# Side-chain replacements in a nanobody against a PTS transporter subunit

The starting design is a 126-residue nanobody modelled against a helical face of the PTS lactose/cellobiose transporter subunit IIA from Lactobacillaceae. All structures and outcomes here are computed predictions, plausible but not verified by measurement.

Target: MEKSTKSQELISVSMQIIMHAGNAKNLASSAFEAAKTKNFKKAQEQIDSARSEITSAHNAQTNIIQSEAKGVVYDYSPLFAHAQDTLMTISSEMNNIERMIEVLKILFEKEENYNE

Starting design: EVQLLESGGGEVQPGGSLRLSCAASGFLSRFDGRSWYRQAPGKQREWVSTIFRSGRTLYAESVKGRFTISRDNAKNTLYLQMSSLRAEDTAVYYCAAILIRRGRGGSSGFDIILYWGQGTLVTVKP

A model of the two together, with the target as the first chain:
Amino acid sequence: MEKSTKSQELISVSMQIIMHAGNAKNLASSAFEAAKTKNFKKAQEQIDSARSEITSAHNAQTNIIQSEAKGVVYDYSPLFAHAQDTLMTISSEMNNIERMIEVLKILFEKEENYNE
Amino acid sequence: EVQLLESGGGEVQPGGSLRLSCAASGFLSRFDGRSWYRQAPGKQREWVSTIFRSGRTLYAESVKGRFTISRDNAKNTLYLQMSSLRAEDTAVYYCAAILIRRGRGGSSGFDIILYWGQGTLVTVKP
Repeated sequence: MEKSTKSQELISVSMQIIMHAGNAKNLASSAFEAAKTKNFKKAQEQIDSARSEITSAHNAQTNIIQSEAKGVVYDYSPLFAHAQDTLMTISSEMNNIERMIEVLKILFEKEENYNE
Repeated sequence: EVQLLESGGGEVQPGGSLRLSCAASGFLSRFDGRSWYRQAPGKQREWVSTIFRSGRTLYAESVKGRFTISRDNAKNTLYLQMSSLRAEDTAVYYCAAILIRRGRGGSSGFDIILYWGQGTLVTVKP
């Protein structure tokens, strides 16, 4: 049996979202590792790349959302729902990692001043 | 640490076939999903196919009927059998492994761990 074009579109978009969310998590984790060794330039570059991946994940679903607003009806997709949930969870994790990097900057700055 | 290594890329004539392999080291047949993605020059990386832990397979519409994803859990190896190749299939092919877990420390929601290989180039001559 052949799947509908709308069902296939949701599958492809879901897998793109999962890729972008996974990439964002990898980049944010690497940024935190770089920050732990005082490489804050690399950390910031990787955070910026992670934000770009989050933006790309949101963009991958834009046509779905716009089509639905125009009256196109999509069947419920557990995979698409899971992909969206994963994206939001990782977006929140990335925000927390950024805050942790700021804490590291403060701690290393105090360490430098104390050792002088 | 999990490492993924693709092989089997090369040049092929239109209508030809290739089989890509992705060996995993450092683990583990316990991934929730194993996927192929591809990236053509100047394009965004796009999803090609996934095999889930259950054995269920999914394909992008552009490759359905021409590509077959499979795995050998004993060898920790993922495969992509490509047939009826076209010029638009020219890309670097990446394998990916997906582990989905509940959030650490009892947090709600899901955590994803995504592993990438280094890629293998497939060129379909014009």

Numbering is sequential along each chain. Binder framework residues Tyr37, Arg45 and Trp116 surround target Met19, while binder Trp47 covers target Ile11, Ser12 and Met15. In the binder's CDR3 loop, Phe110, Asp111, Ile112 and Leu114 meet target His82, Lys25, Thr86 and Gly22, respectively. Each mutant is built from and compared with the best design so far, called the working design.

(1) The F110Y and L114M changes are predicted to hurt binding severely. Binder Phe110 originally rests on target His82, and binder Leu114 on target Met19 and Gly22. The mutant cannot be placed reliably, so neither the added hydroxyl nor the more flexible methionine can be singled out.

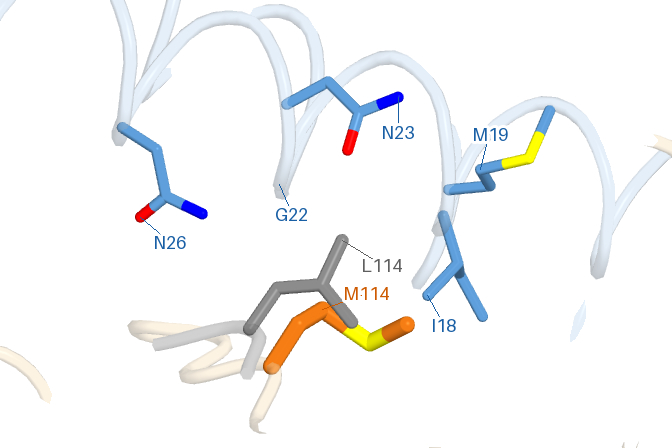
L114M near target Met19, Gly22 and Asn26, with the old side chain gray, the new one orange and target residues blue. Only one of the repeated predictions is pictured each time, with dashes for its possible hydrogen bonds; some don't hold up in repeat predictions, and the text doesn't count them.

(2) The I112L/L114F mutant looks like a large step backward in the model. It reshapes two hydrophobic binder side chains, one against target Thr86 and the other against target Met19 and Gly22. No dependable pose emerges, so the contacts cannot explain the loss.

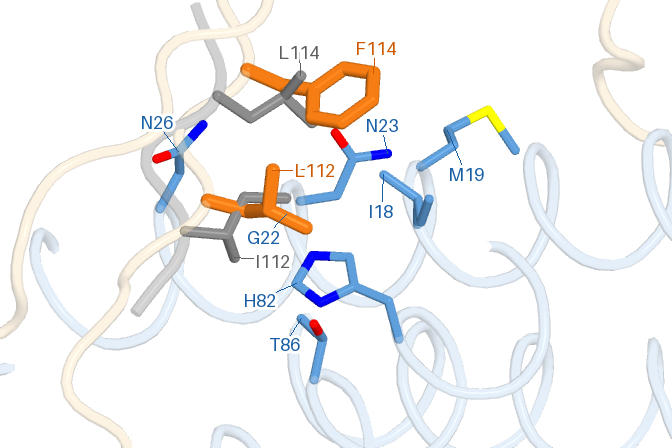
I112L and L114F near target Met19, Gly22, His82 and Thr86.

(3) For predicted binding, L58D with I98V is strongly detrimental. Binder Leu58 lies against target Ile11, whereas binder Ile98 only grazes target Met15 and Ile18. Putting a charge at a hydrophobic contact is plausibly costly, but the mutant's placement is too uncertain to confirm this.

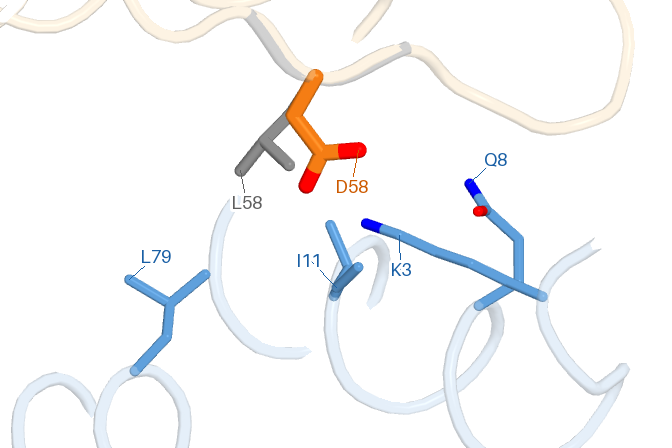
L58D, laid onto the earlier pose, near target Gln8, Ile11 and Leu79.

(4) With I98Y and D111N, computed affinity improves over the working design. Binder Asp111 forms a salt bridge with target Lys25 but sits near the like charge of target Glu93. Neutral Asn111 touches both lightly, and binder Tyr98 only brushes target Met15. Relief of repulsion may outweigh the lost salt bridge, although the replacements are not tested separately. Both are carried forward.

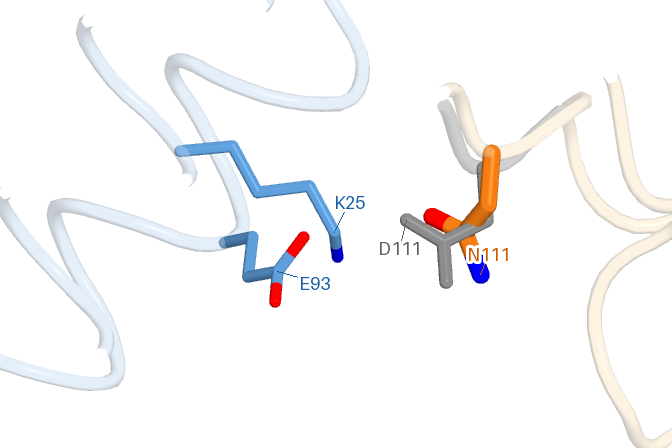
D111N beside target Lys25 and Glu93.

(5) The Y98I/L114Y mutant is expected to bind far less strongly than the working design. It restores the binder's original Ile98 and puts a polar-tipped ring where Leu114 meets target Met19 and Gly22. Without a trustworthy pose, the cause remains unresolved.

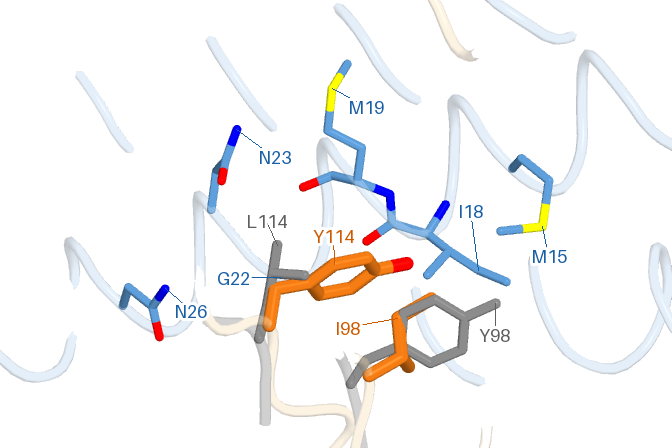
Y98I and L114Y, laid onto the earlier pose, near target Met15, Met19 and Gly22.

(6) I100F with L114F amounts to a predicted upgrade to binding. Binder Phe100 keeps the isoleucine's contact with target His82 and also reaches target Thr86. Binder Phe114 preserves the leucine's packing on target Met19 and Gly22 and its backbone hydrogen bond to target Asn26. Broader nonpolar coverage may explain the gain, and both are carried forward. The loss in mutant 2 therefore probably reflects I112L or the different background.

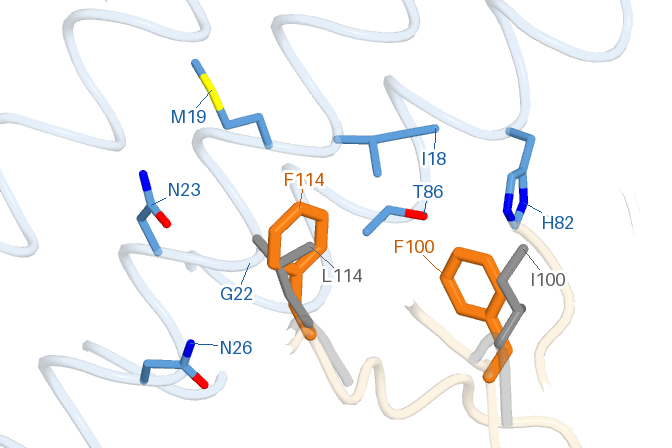
I100F and L114F near target Met19, Gly22, His82 and Thr86.

(7) The Y59G and S107L changes help binding in the model. Binder position 59 bonds to target Gln8 through its backbone, which glycine retains, and position 107 makes no lasting contact in either form. Binder Phe110 gains a backbone hydrogen bond to target Thr89, while binder Lys64 loses its bond to target Gln8 and binder Tyr98 leaves target Met15. The benefit appears indirect. Both replacements are carried forward.

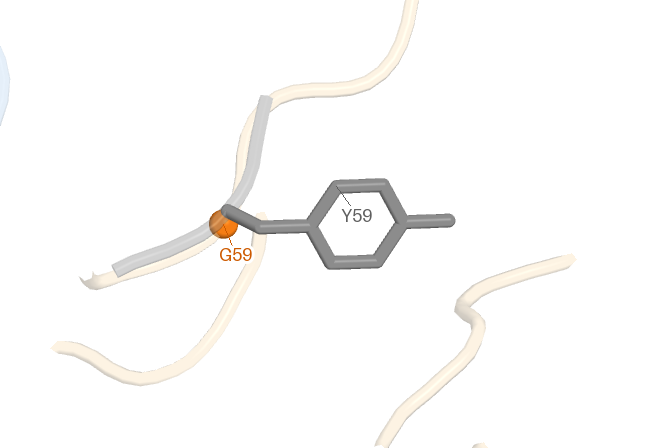
Y59G, with no target residue close enough to draw.

(8) The F110Q/F114Y mutant looks like a major setback for predicted binding. Binder Gln110 still contacts target His82 and hydrogen-bonds to it, but loses the backbone bond to target Thr89. Binder Tyr114 trades target Met19, Gly22 and Asn26 for Ile18, and packing at binder positions 50, 98 and 100 diminishes. Together with mutant 5, this suggests that a hydroxyl suits position 114 poorly.

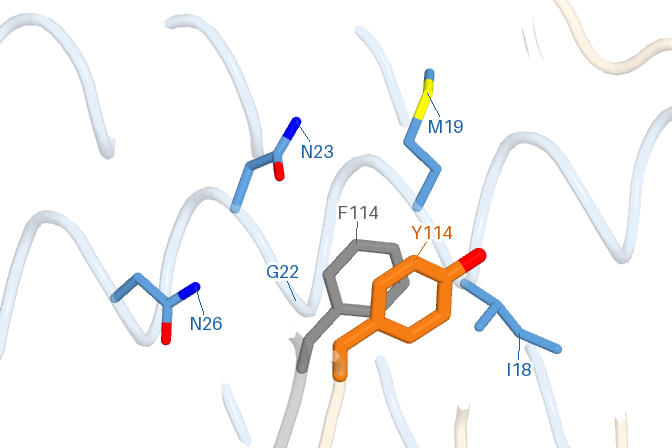
F114Y near target Ile18, Met19, Gly22 and Asn26.

(9) For modelled binding, Y98R with G109Y is highly detrimental. Binder Arg98 exchanges the tyrosine's packing on target Ile18 for a hydrogen bond to target His82, while binder Tyr109 finds no steady partner. Binder Phe100 loses target Ile18, His82 and Thr86, and the new polar bond apparently cannot compensate.

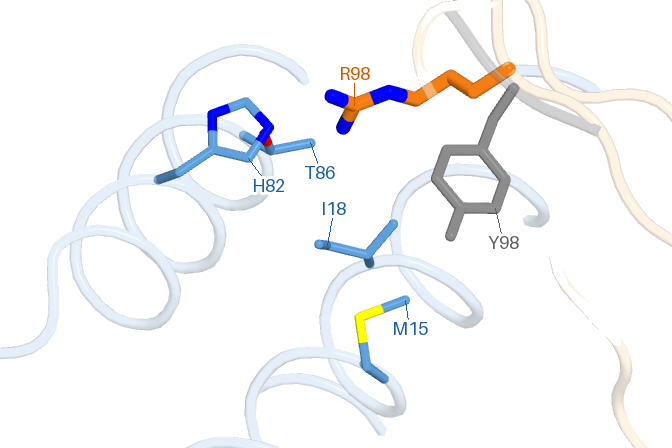
Y98R near target Ile18, His82 and Thr86.

(10) With Y98D and N111V, computed affinity declines sharply from the working design. Binder Asp98 gives up the contact with target Ile18. Binder Asn111 by now hydrogen-bonds to both target Lys25 and Glu93, as an amide that accepts and donates can, whereas valine merely skims Lys25. Binder Phe100 and Phe110 also lose packing, and either replacement could be responsible.

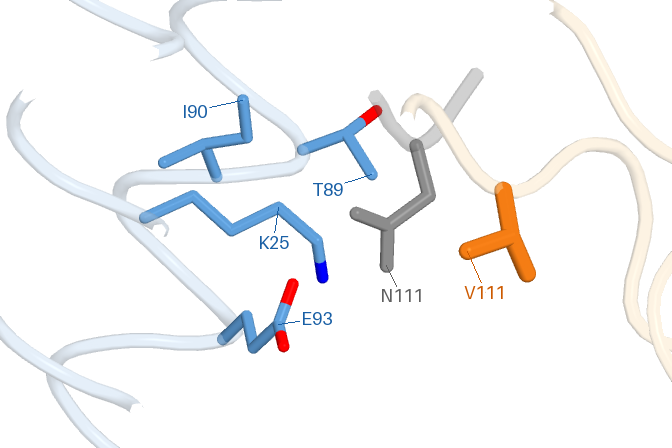
N111V near target Lys25, Thr89 and Glu93.

(11) The T50P/F100Y mutant is predicted to bind much less strongly than the working design. Binder Thr50 sits against target Met15, and binder Phe100 spans target Ile18, His82 and Thr86. Proline may distort the strand, or the hydroxyl may be hard to bury, but no reliable pose is available to decide.

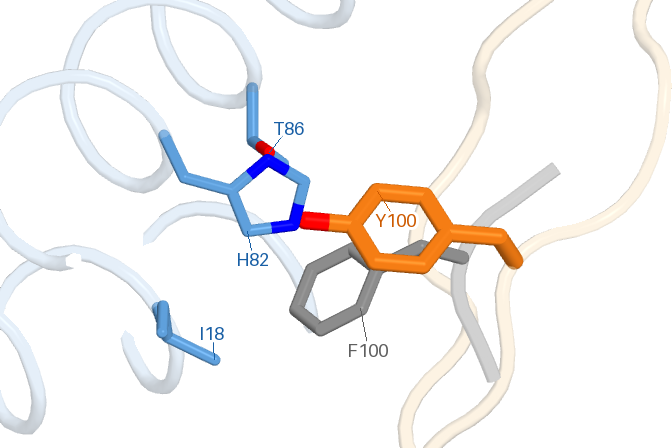
F100Y, laid onto the earlier pose, near target Ile18, His82 and Thr86.

(12) G59Y with G109Q amounts to a downgrade in expected binding. The binder's restored Tyr59 keeps the backbone bond to target Gln8, while Gln109 loses the glycine's light touch on target Asp85 and Thr89. Binder Phe100 leaves target Ile18, and the hydrogen bonds to target Thr89 and Glu93 disappear, suggesting that CDR3 seats less well.

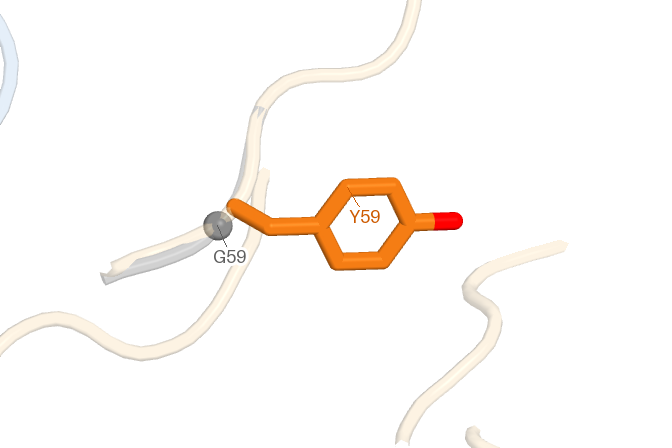
G59Y, with no target residue within drawing range.

(13) The F52Y and I112L changes hurt predicted binding greatly. Binder position 52 stays marginal with either ring. Binder Ile112 fits against target Gly22, Lys25, Thr86 and Ile90, with a backbone bond to Lys25, whereas leucine reaches only target Ala21 and Gly22. Bonds to target Thr89 and Glu93 are also lost. Consistent with mutant 2, isoleucine's branching near the backbone may matter here.

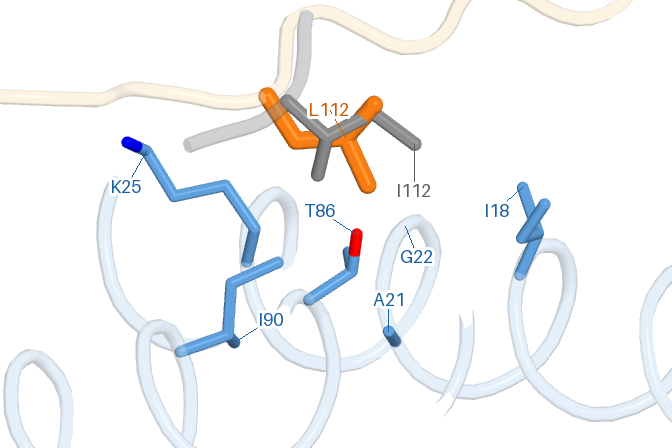
I112L among target Ala21, Gly22, Lys25, Thr86 and Ile90.

(14) The S35A/G59F mutant looks like a step backward in the model. Binder Ala35 loses a faint contact with target Met15. Binder Phe59 keeps the backbone bond to target Gln8, and binder Lys64 regains its bond there. However, CDR3 loses hydrogen bonds to target Lys25, Thr89 and Glu93, much as in mutant 12, hinting that a ring at 59 acts at a distance.

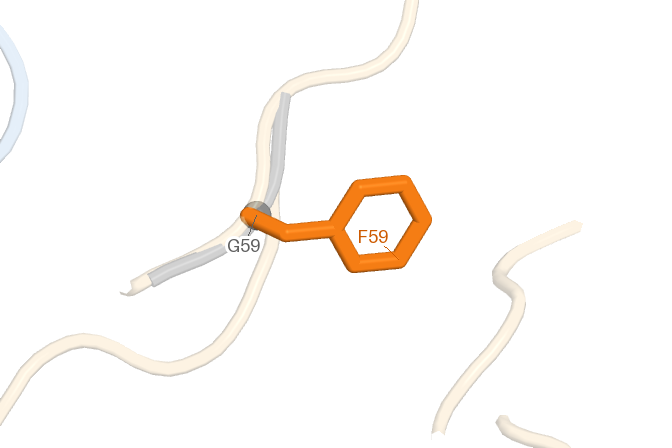
G59F, with no target residue near enough to show.

(15) For computed binding, G109M with I112Q is detrimental. The pose shifts: binder Gln112 abandons the isoleucine's site for target Asn26, and binder Met109 now makes a backbone bond to target Lys25. Binder Tyr98 gains contact with target His82, but binder Phe100 and Phe110 lose packing. The new contacts seem not to repay the lost hydrophobic fit.

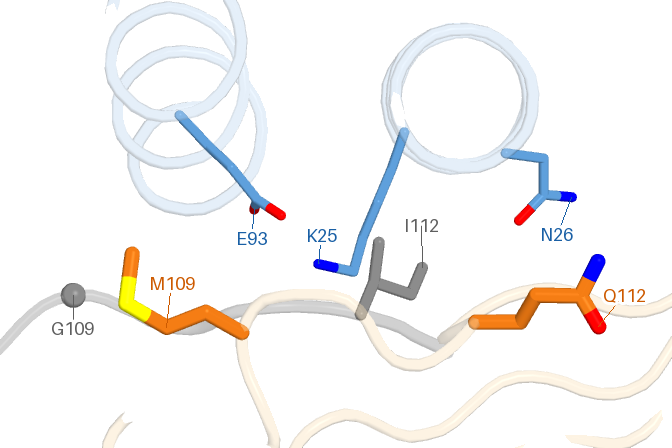
G109M and I112Q near target Lys25, Asn26 and Glu93, with the old binder laid onto the new pose.

(16) With L58I and F100H, predicted affinity declines from the working design. Binder Ile58 keeps target Ile11 and adds target Met15. The smaller, more polar His100 retains target His82 but not Ile18 or Thr86, and binder Tyr98 and Phe110 lose contacts too. Loosening of this aromatic cluster is a plausible cause.

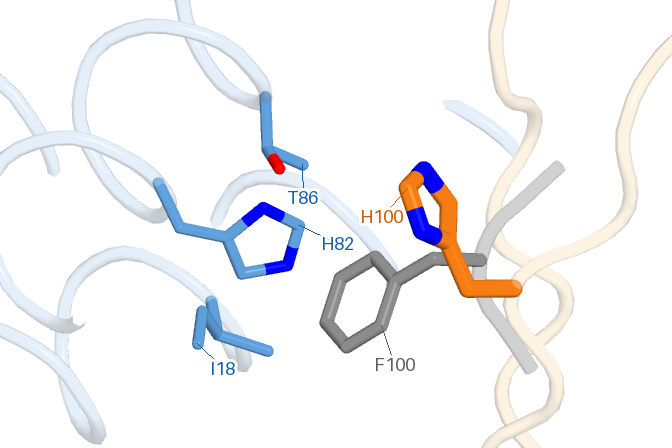
F100H near target Ile18, His82 and Thr86.

The best design overall is mutant 7, which carries Y59G, I98Y, I100F, S107L, D111N and L114F. It is predicted to bind far better than the starting design, and its interface is modelled with confidence.

Final design: EVQLLESGGGEVQPGGSLRLSCAASGFLSRFDGRSWYRQAPGKQREWVSTIFRSGRTLGAESVKGRFTISRDNAKNTLYLQMSSLRAEDTAVYYCAAYLFRRGRGGLSGFNIIFYWGQGTLVTVKP

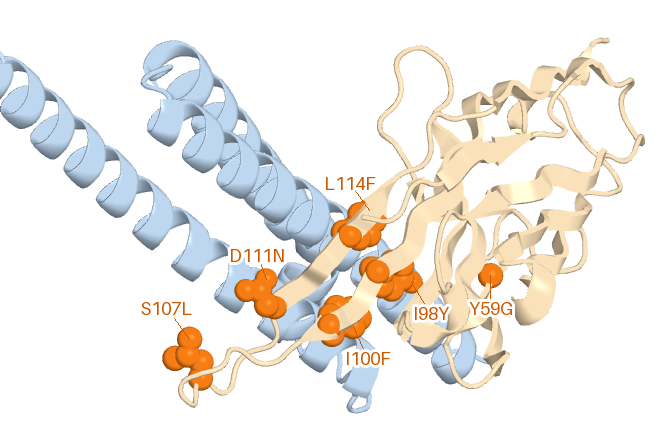
The final complex, with the target pale blue, the binder pale orange and side chains that differ from the start as orange spheres.

The predictions favor a binder that covers the target's exposed nonpolar residues. Binder Tyr37, Arg45, Trp47 and Trp116, which are never varied, join Thr50 and Leu58 over target Ile11, Met15 and Met19. In CDR3, they favor Tyr98, Phe100 and Phe110 around target Ile18, His82 and Thr86, branched Ile112 between target Gly22 and Ile90, and Phe114 on target Met19. A neutral amide at binder 111 appears to suit the opposite charges of target Lys25 and Glu93, and glycine is favored at binder 59 and 109.

The predictions disfavor mutants with charge at binder 58 or 98, polar rings at 100 or 114, tyrosine or glutamine at 110, leucine or glutamine at 112, or proline at 50. Because the replacements come in pairs, each single-position preference is an inference. More broadly, the modelled target does not reward a new hydrogen bond gained at the expense of CDR3 packing.